User: What chemical problem does this site on the ASCH domain-containing protein from a Clostridiaceae bacterium pose for a nanobody?

Model: Its strands and helical surface mix nonpolar side chains with charged ones. A binder has to cover the greasy patches without burying a charge that has no partner. All structures and outcomes here are computed, with no measured affinity behind them.

User: Here are the sequences, each numbered sequentially rather than by an antibody scheme.

Target: MIFDIKRWKQWRKSKPSEKETSKVYNSLKENPVLLSRLNGRQVKYVSLRKGMESSETIIGKDGVINVIDDTEIVILCNTKVVFRHRLDRLKADELMSLAGVNLRYKDEVTGEDMTVIAYYKYYRQ

Starting nanobody: QVQLVESGGGLVQAGGSLRLSCAASGSTVSTKIVGWYRQAPGKQRELVAAILSDSLKVYADSVKGRFTISRDNAKNTVYLQMNSLKPGDTAVYYCNLEDFSGVSVKEYWGQGTQVTVSS

Folding the sequences together gives this model.
């Protein structure tokens, strides 16, 4: 009996990496679906990762994501702003777990690649 | 260069009202975070109110329902309407402008204006 190696290879090849959207947004400004999901979203904490560093630093807790005038995003933790950026220079993608969002930009002073990670609170309202 | 000029402080009886103004130059209030802080003798400076947009404002719990922050973008000016004033509101009130870029902030302060609430 001969194994059906062609079928096994075809099944492996068909793993659906191609089924997720391949749409790449140049900026968060151009992604109204994600903007709608982010606006008003409660977060349990916000972290910062600089450049190619592997570690994150917590920069805020118990926050809310706010989209202002479809031009800016602000993260407010208790009455303190911990992050504010224009949408047209900000890249965003949700974590694979959907437990949060990466917000990526270049620092205007240092030119360093920066990632702010906002971790959602699982509160519905 | 950024300058913040406060006005409207003074002496008022408890239960009275005052309106503080913060006129900005060298920076645009409509694209920045502008707020009022206060410091009483022997106390830490504390946030009173801040305006991030016409629809996004924050207040200290001690002033909610009594104070209102607003702005006039054409005049590049931020206001603090203070109603139902209490002796505990006595402090120097400072205008603050925060110019955020990502997680970085440039911060500017006004000179302060004295508010005294007599019993």
């Amino acid at each position: 009996m001969i194994f059906d190696i062609k079928r096994w290879k075809q099944w492996r090849k068909s793993k659906p990496s191609e089924k997720e959207t391949s749409k790449v947004y140049n900026s968060l400004k151009e992604n109204p679906v994600l903007l709608s999901r982010l606006n008003g979203r409660q977060v349990k904490y916000v972290s910062l990762r600089k450049g190619m560093e592997s570690s994150e630093t917590i920069i805020g807790k118990d926050g809310v994501i706010n989209v202002i005038d479809d031009t800016e995003i602000v993260i407010l933790c208790n009455t303190k702003v911990v992050f504010r950026h224009r949408l047209d220079r900000l890249k965003a993608d949700e974590l694979m777990s959907l437990a949060g969002v990466n917000l990526r930009y270049k620092d205007e002073v240092t030119g360093e690649d920066m990632t702010v990670i906002a971790y959602y609170k699982y509160y519905r309202q | 260069q950024v300058q913040l000029v406060e006005s409207g402080g003074g002496l008022v009886q408890a239960g009275g009202s005052l309106r503080l103004s913060c006129a900005a130059s060298g920076s645009t209030v409509s694209t920045k975070i502008v707020g009022w802080y206060r410091q009483a003798p022997g106390k830490q400076r504390e946030l009173v109110a801040a305006i991030l947009s016409d629809s996004l404002k924050v207040y200290a719990d001690s002033v909610k329902g009594r104070f209102t922050i607003s702005r006039d973008n054409a005049k590049n000016t931020v206001y603090l309407q203070m109603n139902s004033l209490k002796p505990g509101d006595t402090a120097v009130y400072y205008c603050n402008l925060e110019d955020f870029s990502g997680v970085s902030v440039k911060e500017y302060w006004g000179q302060g204006t004295q508010v005294t609430v007599s019993s």

The best design so far serves as the template for each mutant. What happens with I to T at position 33?

Model: The binder's I33, in CDR1, rests against target V81 and R84. The mutant scores far below the template and has no reliable placement. Threonine is smaller and more polar, so this interface may depend on the nonpolar contact it gives up.

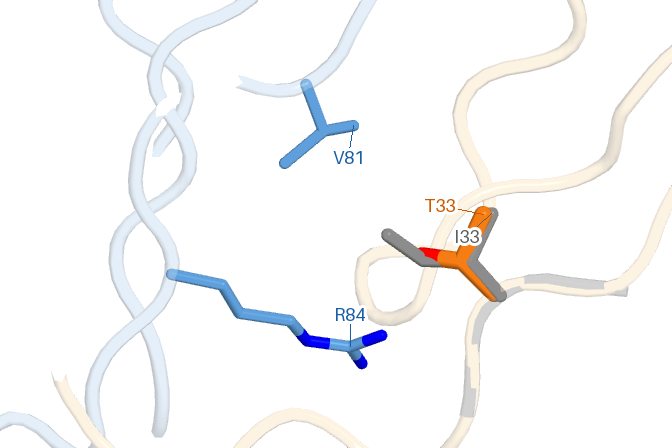
I to T at position 33 on the template's pose near target V81 and R84, with the old side chain gray, the new one orange and target residues blue. Only one of the repeated predictions is pictured each time, with dashes for its possible hydrogen bonds; the text goes by what most predictions agree on, which may be fewer bonds.

User: What about L to I at position 56, F to M at 100, S to M at 101 and V to S at 105?

Model: In CDR2, L56 touches target N66 and I68. In CDR3, F100 meets target V81 and R84, S101 hydrogen-bonds to target E108, and V105 has no lasting partner. The combination is computed to be favorable and becomes the template. M100 extends along target V81, V82, F83 and R84, and M101 finds target H85. I56 keeps the same neighbors, S105 stays free, and the binder's I33 loses target R84. Flexible methionines may follow this strand better, though no single substitution can take the credit.

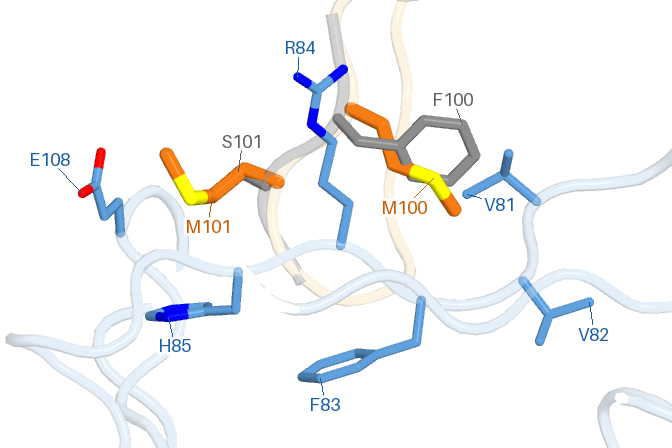
F to M at position 100 and S to M at 101, with target V81 to H85 and E108.

User: And T to Y at position 31 with G to Q at 102?

Model: Both binder residues hydrogen-bond to target R84 through backbone, G102 pairing main chain with main chain. This mutant falls far below the template, with no dependable pose. The new residues could in principle make those bonds too, so their bulk may be what interferes.

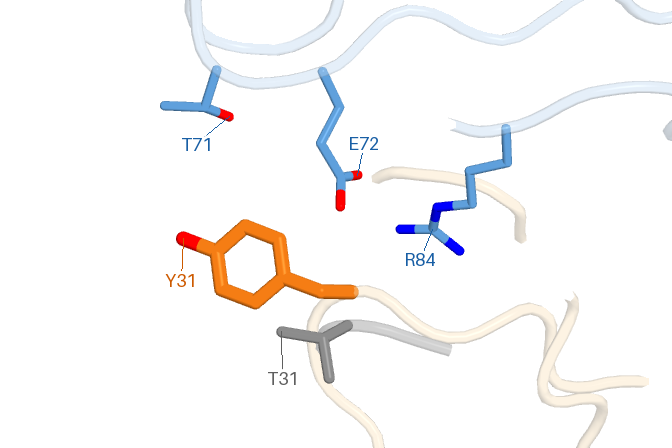
T to Y at position 31 on the template's pose, near target T71, E72 and R84.

User: Suppose we take I to Y at position 56, M to Y at 100, G to I at 102 and V to Y at 103.

Model: These binder positions touch, respectively, target N66 and I68, the V81 to R84 strand, the R84 backbone, and L48. The set is computed to be strongly unfavorable, and the binding mode becomes uncertain. Every side chain grows, which suggests crowding without showing where.

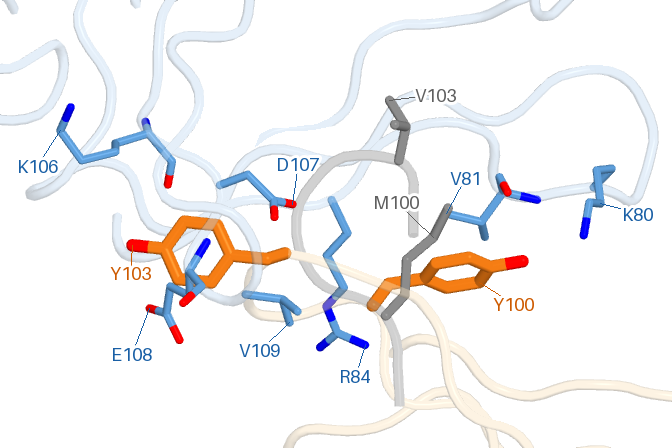
V to Y at position 103 and M to Y at 100 on the template's pose, near target V81, R84 and K106 to V109.

User: How does M to E at position 101 fare with G to F at 102?

Model: M101 leans on target H85, and G102 pairs with the backbone of target R84. The mutant scores far lower and cannot be placed with confidence. Glutamate might be repelled by target E108, or phenylalanine might not fit where glycine does.

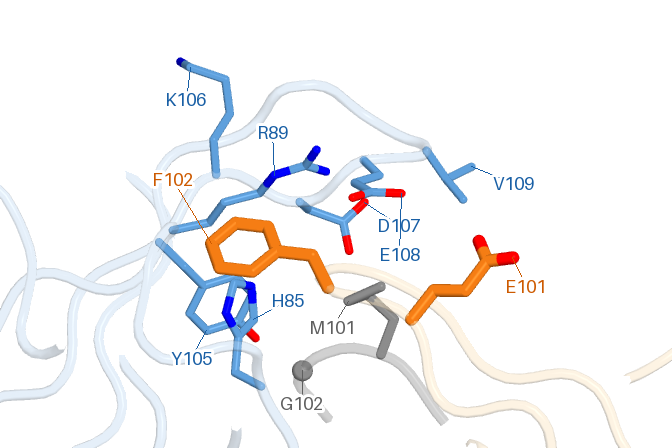
G to F at position 102 and M to E at 101 on the template's pose, near target H85, Y105 and E108.

User: What does M to F at position 100 do alone?

Model: M100 lies along target V81 to R84. Restoring phenylalanine is computed to be highly unfavorable. F100 touches the same residues, while in CDR2, L52 gains target L76 and S53 loses target I68. The contacts hardly explain so large a drop, although a rigid ring may seat the binder differently.

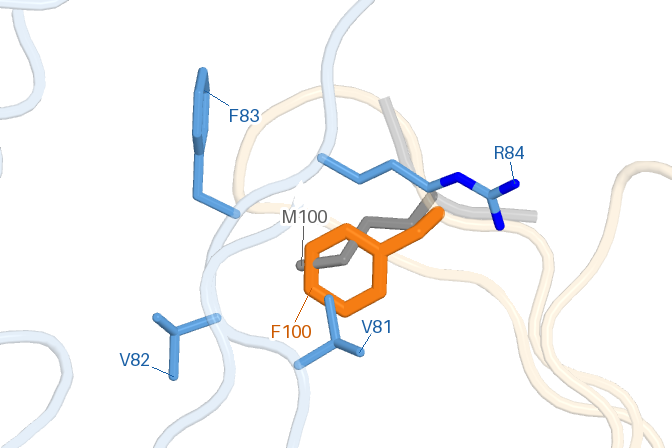
M to F at position 100, beside target V81 to R84.

User: What about S to Y at position 104 and K to Y at 106?

Model: Both sit in CDR3, where S104 only grazes target D107 and K106 has no stable contact. The pair scores above the template and replaces it. Y104 now meets target M1, F3, D107 and M114 and hydrogen-bonds to target K50, while Y106 lies against target I5 and W8. The rings probably cover nonpolar surface that was unused, with tyrosine's hydroxyl suiting the polar rim. Their separate contributions are unknown.

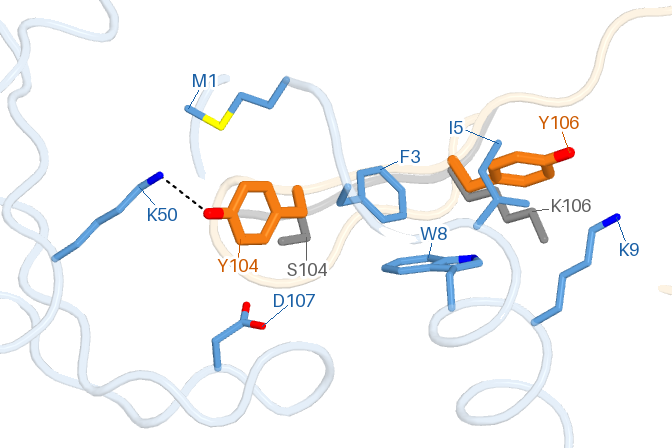
S to Y at position 104 and K to Y at 106, with the old binder laid onto the new pose, near target M1, F3, I5, W8, K50 and D107.

User: Take T to I at position 31, D to Y at 99, G to F at 102 and Y to L at 104.

Model: T31 and G102 make backbone hydrogen bonds with target R84. In this template, D99 of CDR3 touches target W8 and forms a salt bridge with target R12, and Y104 holds the patch around target F3 and K50. The mutant lands far below the template, without a trustworthy pose. Losing the charge pair, the tyrosine hydroxyl or the compact glycine could each be responsible.

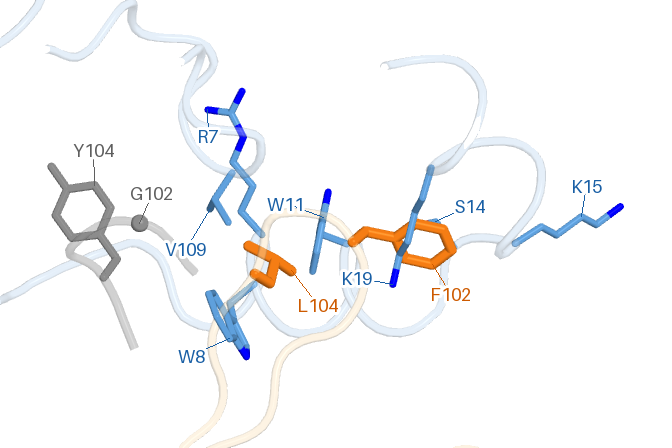
Y to L at position 104 and G to F at 102 on the template's pose, with target W8, W11, K15 and V109.

User: And M to D at position 101 by itself?

Model: M101 now nestles against target W8, W11 and E108. The substitution is computed to be very unfavorable. The binder shifts, and D101 only brushes target R84, H85 and E108. A short, charged side chain probably cannot replace methionine's contact with the tryptophans.

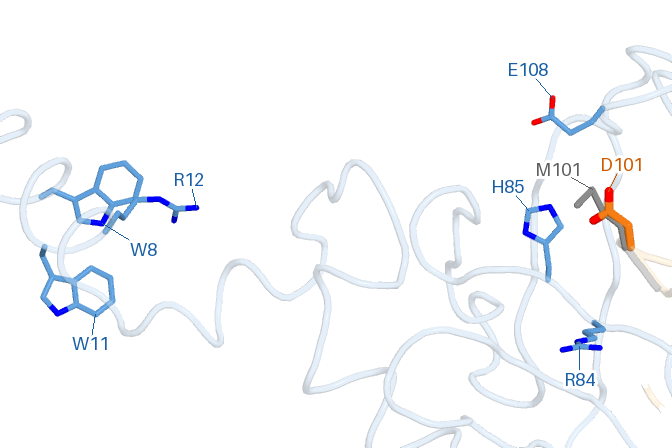
M to D at position 101, among target W8, W11, R84, H85 and E108.

User: How does M to F at position 100 behave in this template?

Model: M100 still follows target V81 to R84. The mutant scores far below the template. F100 keeps those neighbors and the binder's L52 gains target V74 and L76, but framework L47 loses target T79 and CDR2's V58 loses target L76. With the same result in both backgrounds, methionine's flexibility seems to matter more than simply reaching the strand.

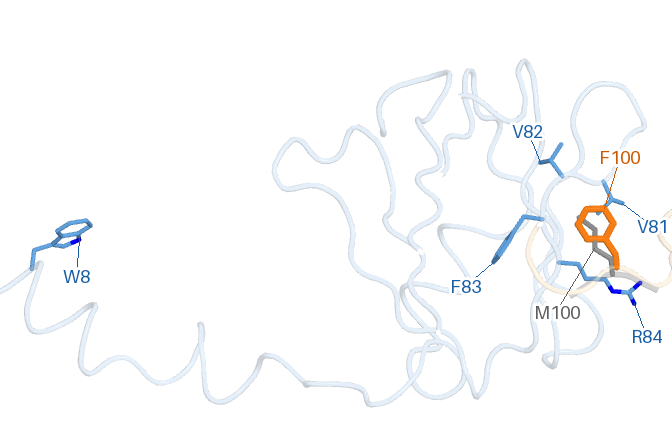
M to F at position 100, with target W8 and V81 to R84.

User: What about I to V at position 33 with V to A at 103?

Model: I33 touches target V81, and V103 touches target M1 and L48. The pair is computed to be sharply unfavorable, leaving the pose unresolved. Both side chains shrink and may leave gaps, but their effects cannot be separated.

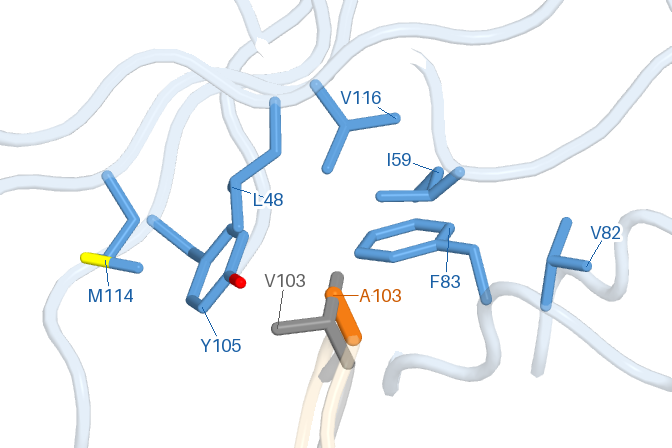
V to A at position 103, near target L48, I59, F83 and M114.

User: And I to L at position 56 with D to V at 99?

Model: I56 sits against target N66 and I68, and D99 against target W8 and R12. This mutant scores below the template. L56 keeps its neighbors and adds target L76, whereas V99 has no lasting contact. The missing salt bridge is the likelier cost.

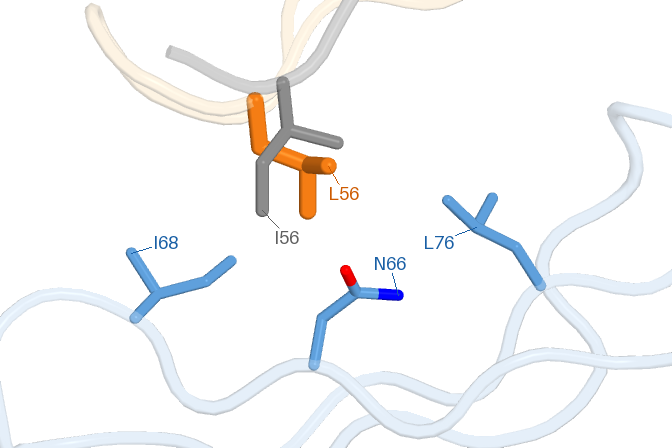
I to L at position 56, beside target N66, I68 and L76.

User: What comes of K to P at position 32 and M to L at 101?

Model: K32, in CDR1, is close to the like charge of target R12, and M101 touches target W8, W11 and E108. The result is far below the template, with no convincing placement. Any relief from repulsion may be outweighed by proline constraining the loop or by branched leucine fitting poorly.

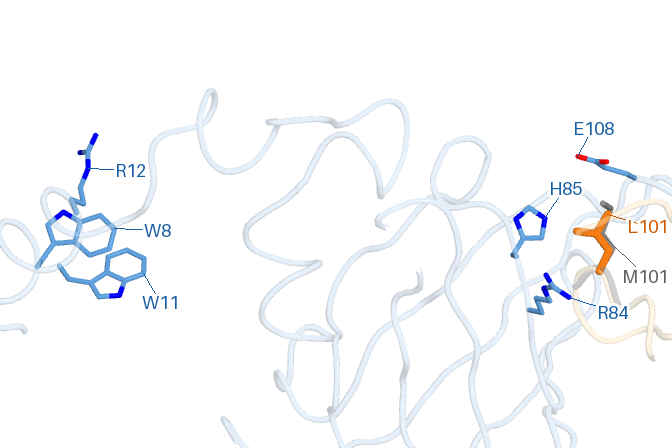
M to L at position 101, near target W8, W11, R12 and E108.

User: How about D to L at position 99 and M to I at 101?

Model: D99 pairs with target R12, M101 reaches target W11 and E108, and both touch target W8. The combination is computed to be strongly unfavorable, and no clear binding mode emerges. Nonpolar character alone seems insufficient here, since leucine cannot form the salt bridge and isoleucine lacks methionine's reach.

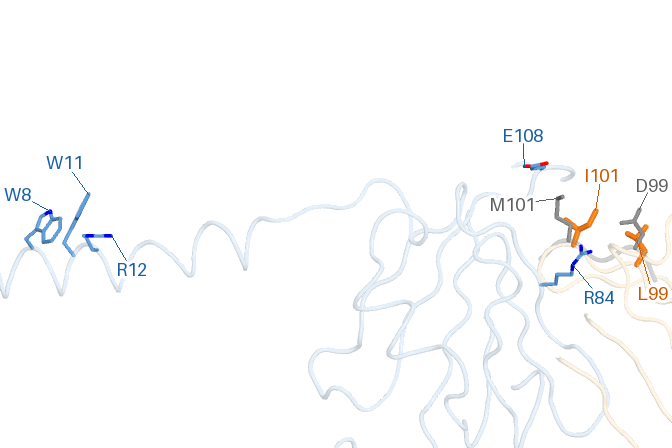
M to I at position 101 and D to L at 99, near target W8, W11, R12 and E108.

User: What does I to L at position 56 do alone?

Model: I56 contacts target N66 and I68. Leucine scores above it, and this mutant becomes the template. L56 has the same partners and the binder's M101 loses target E108, so the contacts do not explain the gain. It does point to valine at 99 as the liability in the earlier pair.

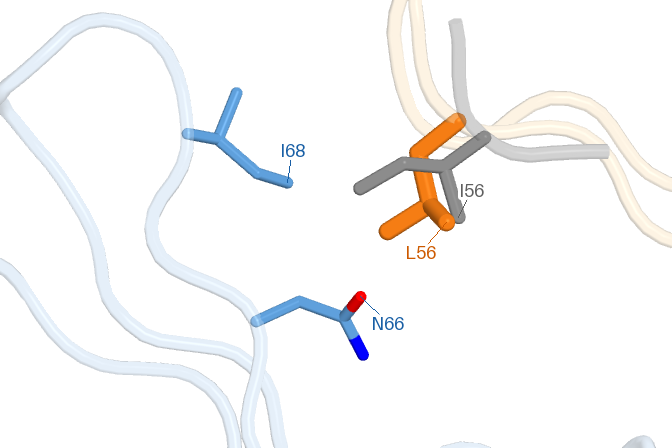
I to L at position 56, beside target N66 and I68.

User: Consider S to N at position 53, L to I at 56, V to T at 58 and D to S at 99.

Model: In CDR2, S53 touches target I68, L56 touches target N66 and I68, and V58 touches target L76 and T79. D99 meets target W8 and R12. Together the substitutions score far below the template, with the pose in doubt. They remove the salt bridge, undo the preferred leucine and make position 58 more polar, so several costs may add up.

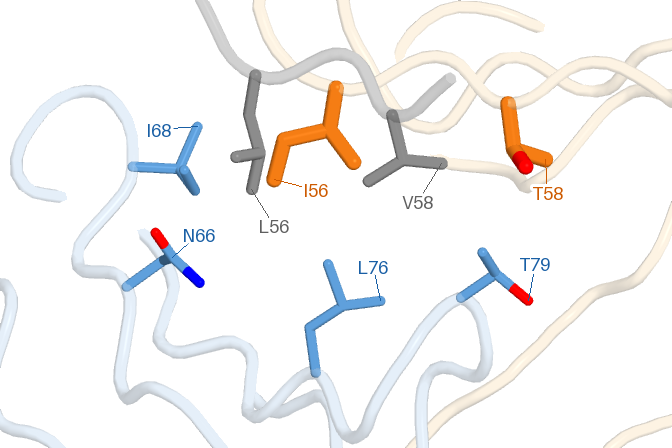
L to I at position 56 and V to T at 58, near target N66, I68, L76 and T79.

User: And M to D at position 101 in this template?

Model: Here M101 lies against target W11 and H85. The substitution is computed to be severely unfavorable. D101 ends up near the like charge of target E108, and the binder moves, with V58 losing target T79 and Y104 losing target D107 and M114. Repulsion probably compounds the loss of nonpolar contact.

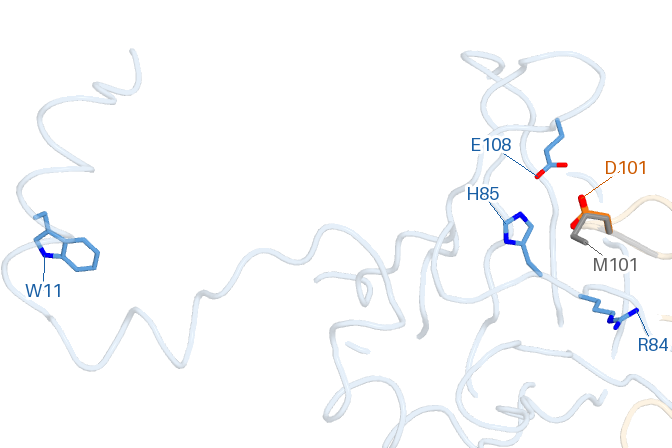
M to D at position 101, near target W11, R84, H85 and E108.

User: What about I to T at position 33 with S to T at 55?

Model: I33 touches target V81, while S55 in CDR2 has no regular partner. The pair is computed to be favorable and is carried forward. T33 hydrogen-bonds to target R84, and T55 remains free. Threonine at 33 fared very poorly in the starting design, so context matters. The broader CDR3 interface may now hold the binder where that hydroxyl is useful, though T55 could also contribute.

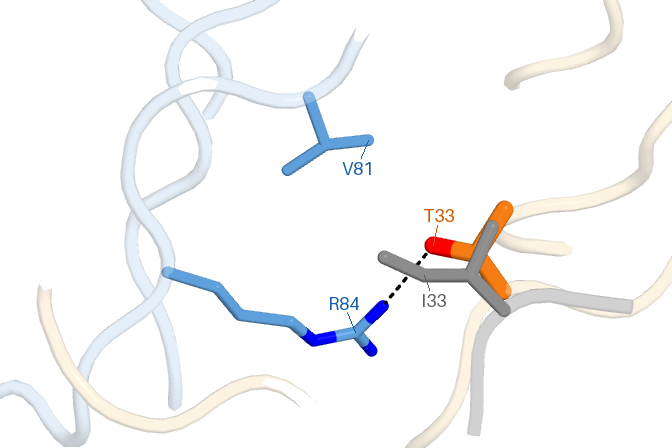
I to T at position 33, beside target V81 and R84.

User: Which design is best overall?

Model: That last mutant scores far above the start and has a confidently predicted interface. Its changes from the start are T33, T55, M100, M101, Y104, S105 and Y106.

Final nanobody: QVQLVESGGGLVQAGGSLRLSCAASGSTVSTKTVGWYRQAPGKQRELVAAILSDTLKVYADSVKGRFTISRDNAKNTVYLQMNSLKPGDTAVYYCNLEDMMGVYSYEYWGQGTQVTVSS

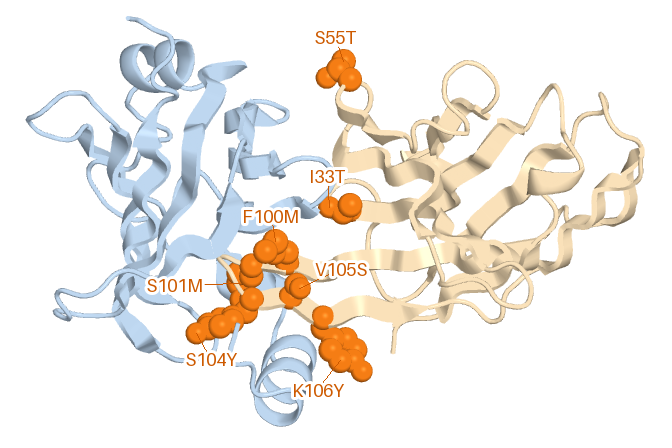
The whole final complex, with the target pale blue, the binder pale orange and side chains that differ from the start as orange spheres.

User: So what does this target want from a binder?

Model: The predictions favor an interface led by CDR3. They prefer flexible methionine at binder position 100, along target V81 to R84, and at 101, by target W11. They favor aspartate at 99 to pair with target R12, and tyrosines at 104 and 106 to cover the patches around target F3 and W8. The best design also keeps G102 against the backbone of target R84 and V103 against target L48, though neither is tested alone.

Outside CDR3, leucine at binder position 56 suits target N66 and I68, while threonine at 33 can engage target R84 but is favored only in the later background.

The predictions argue most clearly against phenylalanine at 100 and aspartate at 101. With less certainty, because other substitutions come along, they also discourage removing the charge at 99 or adding a side chain at 102.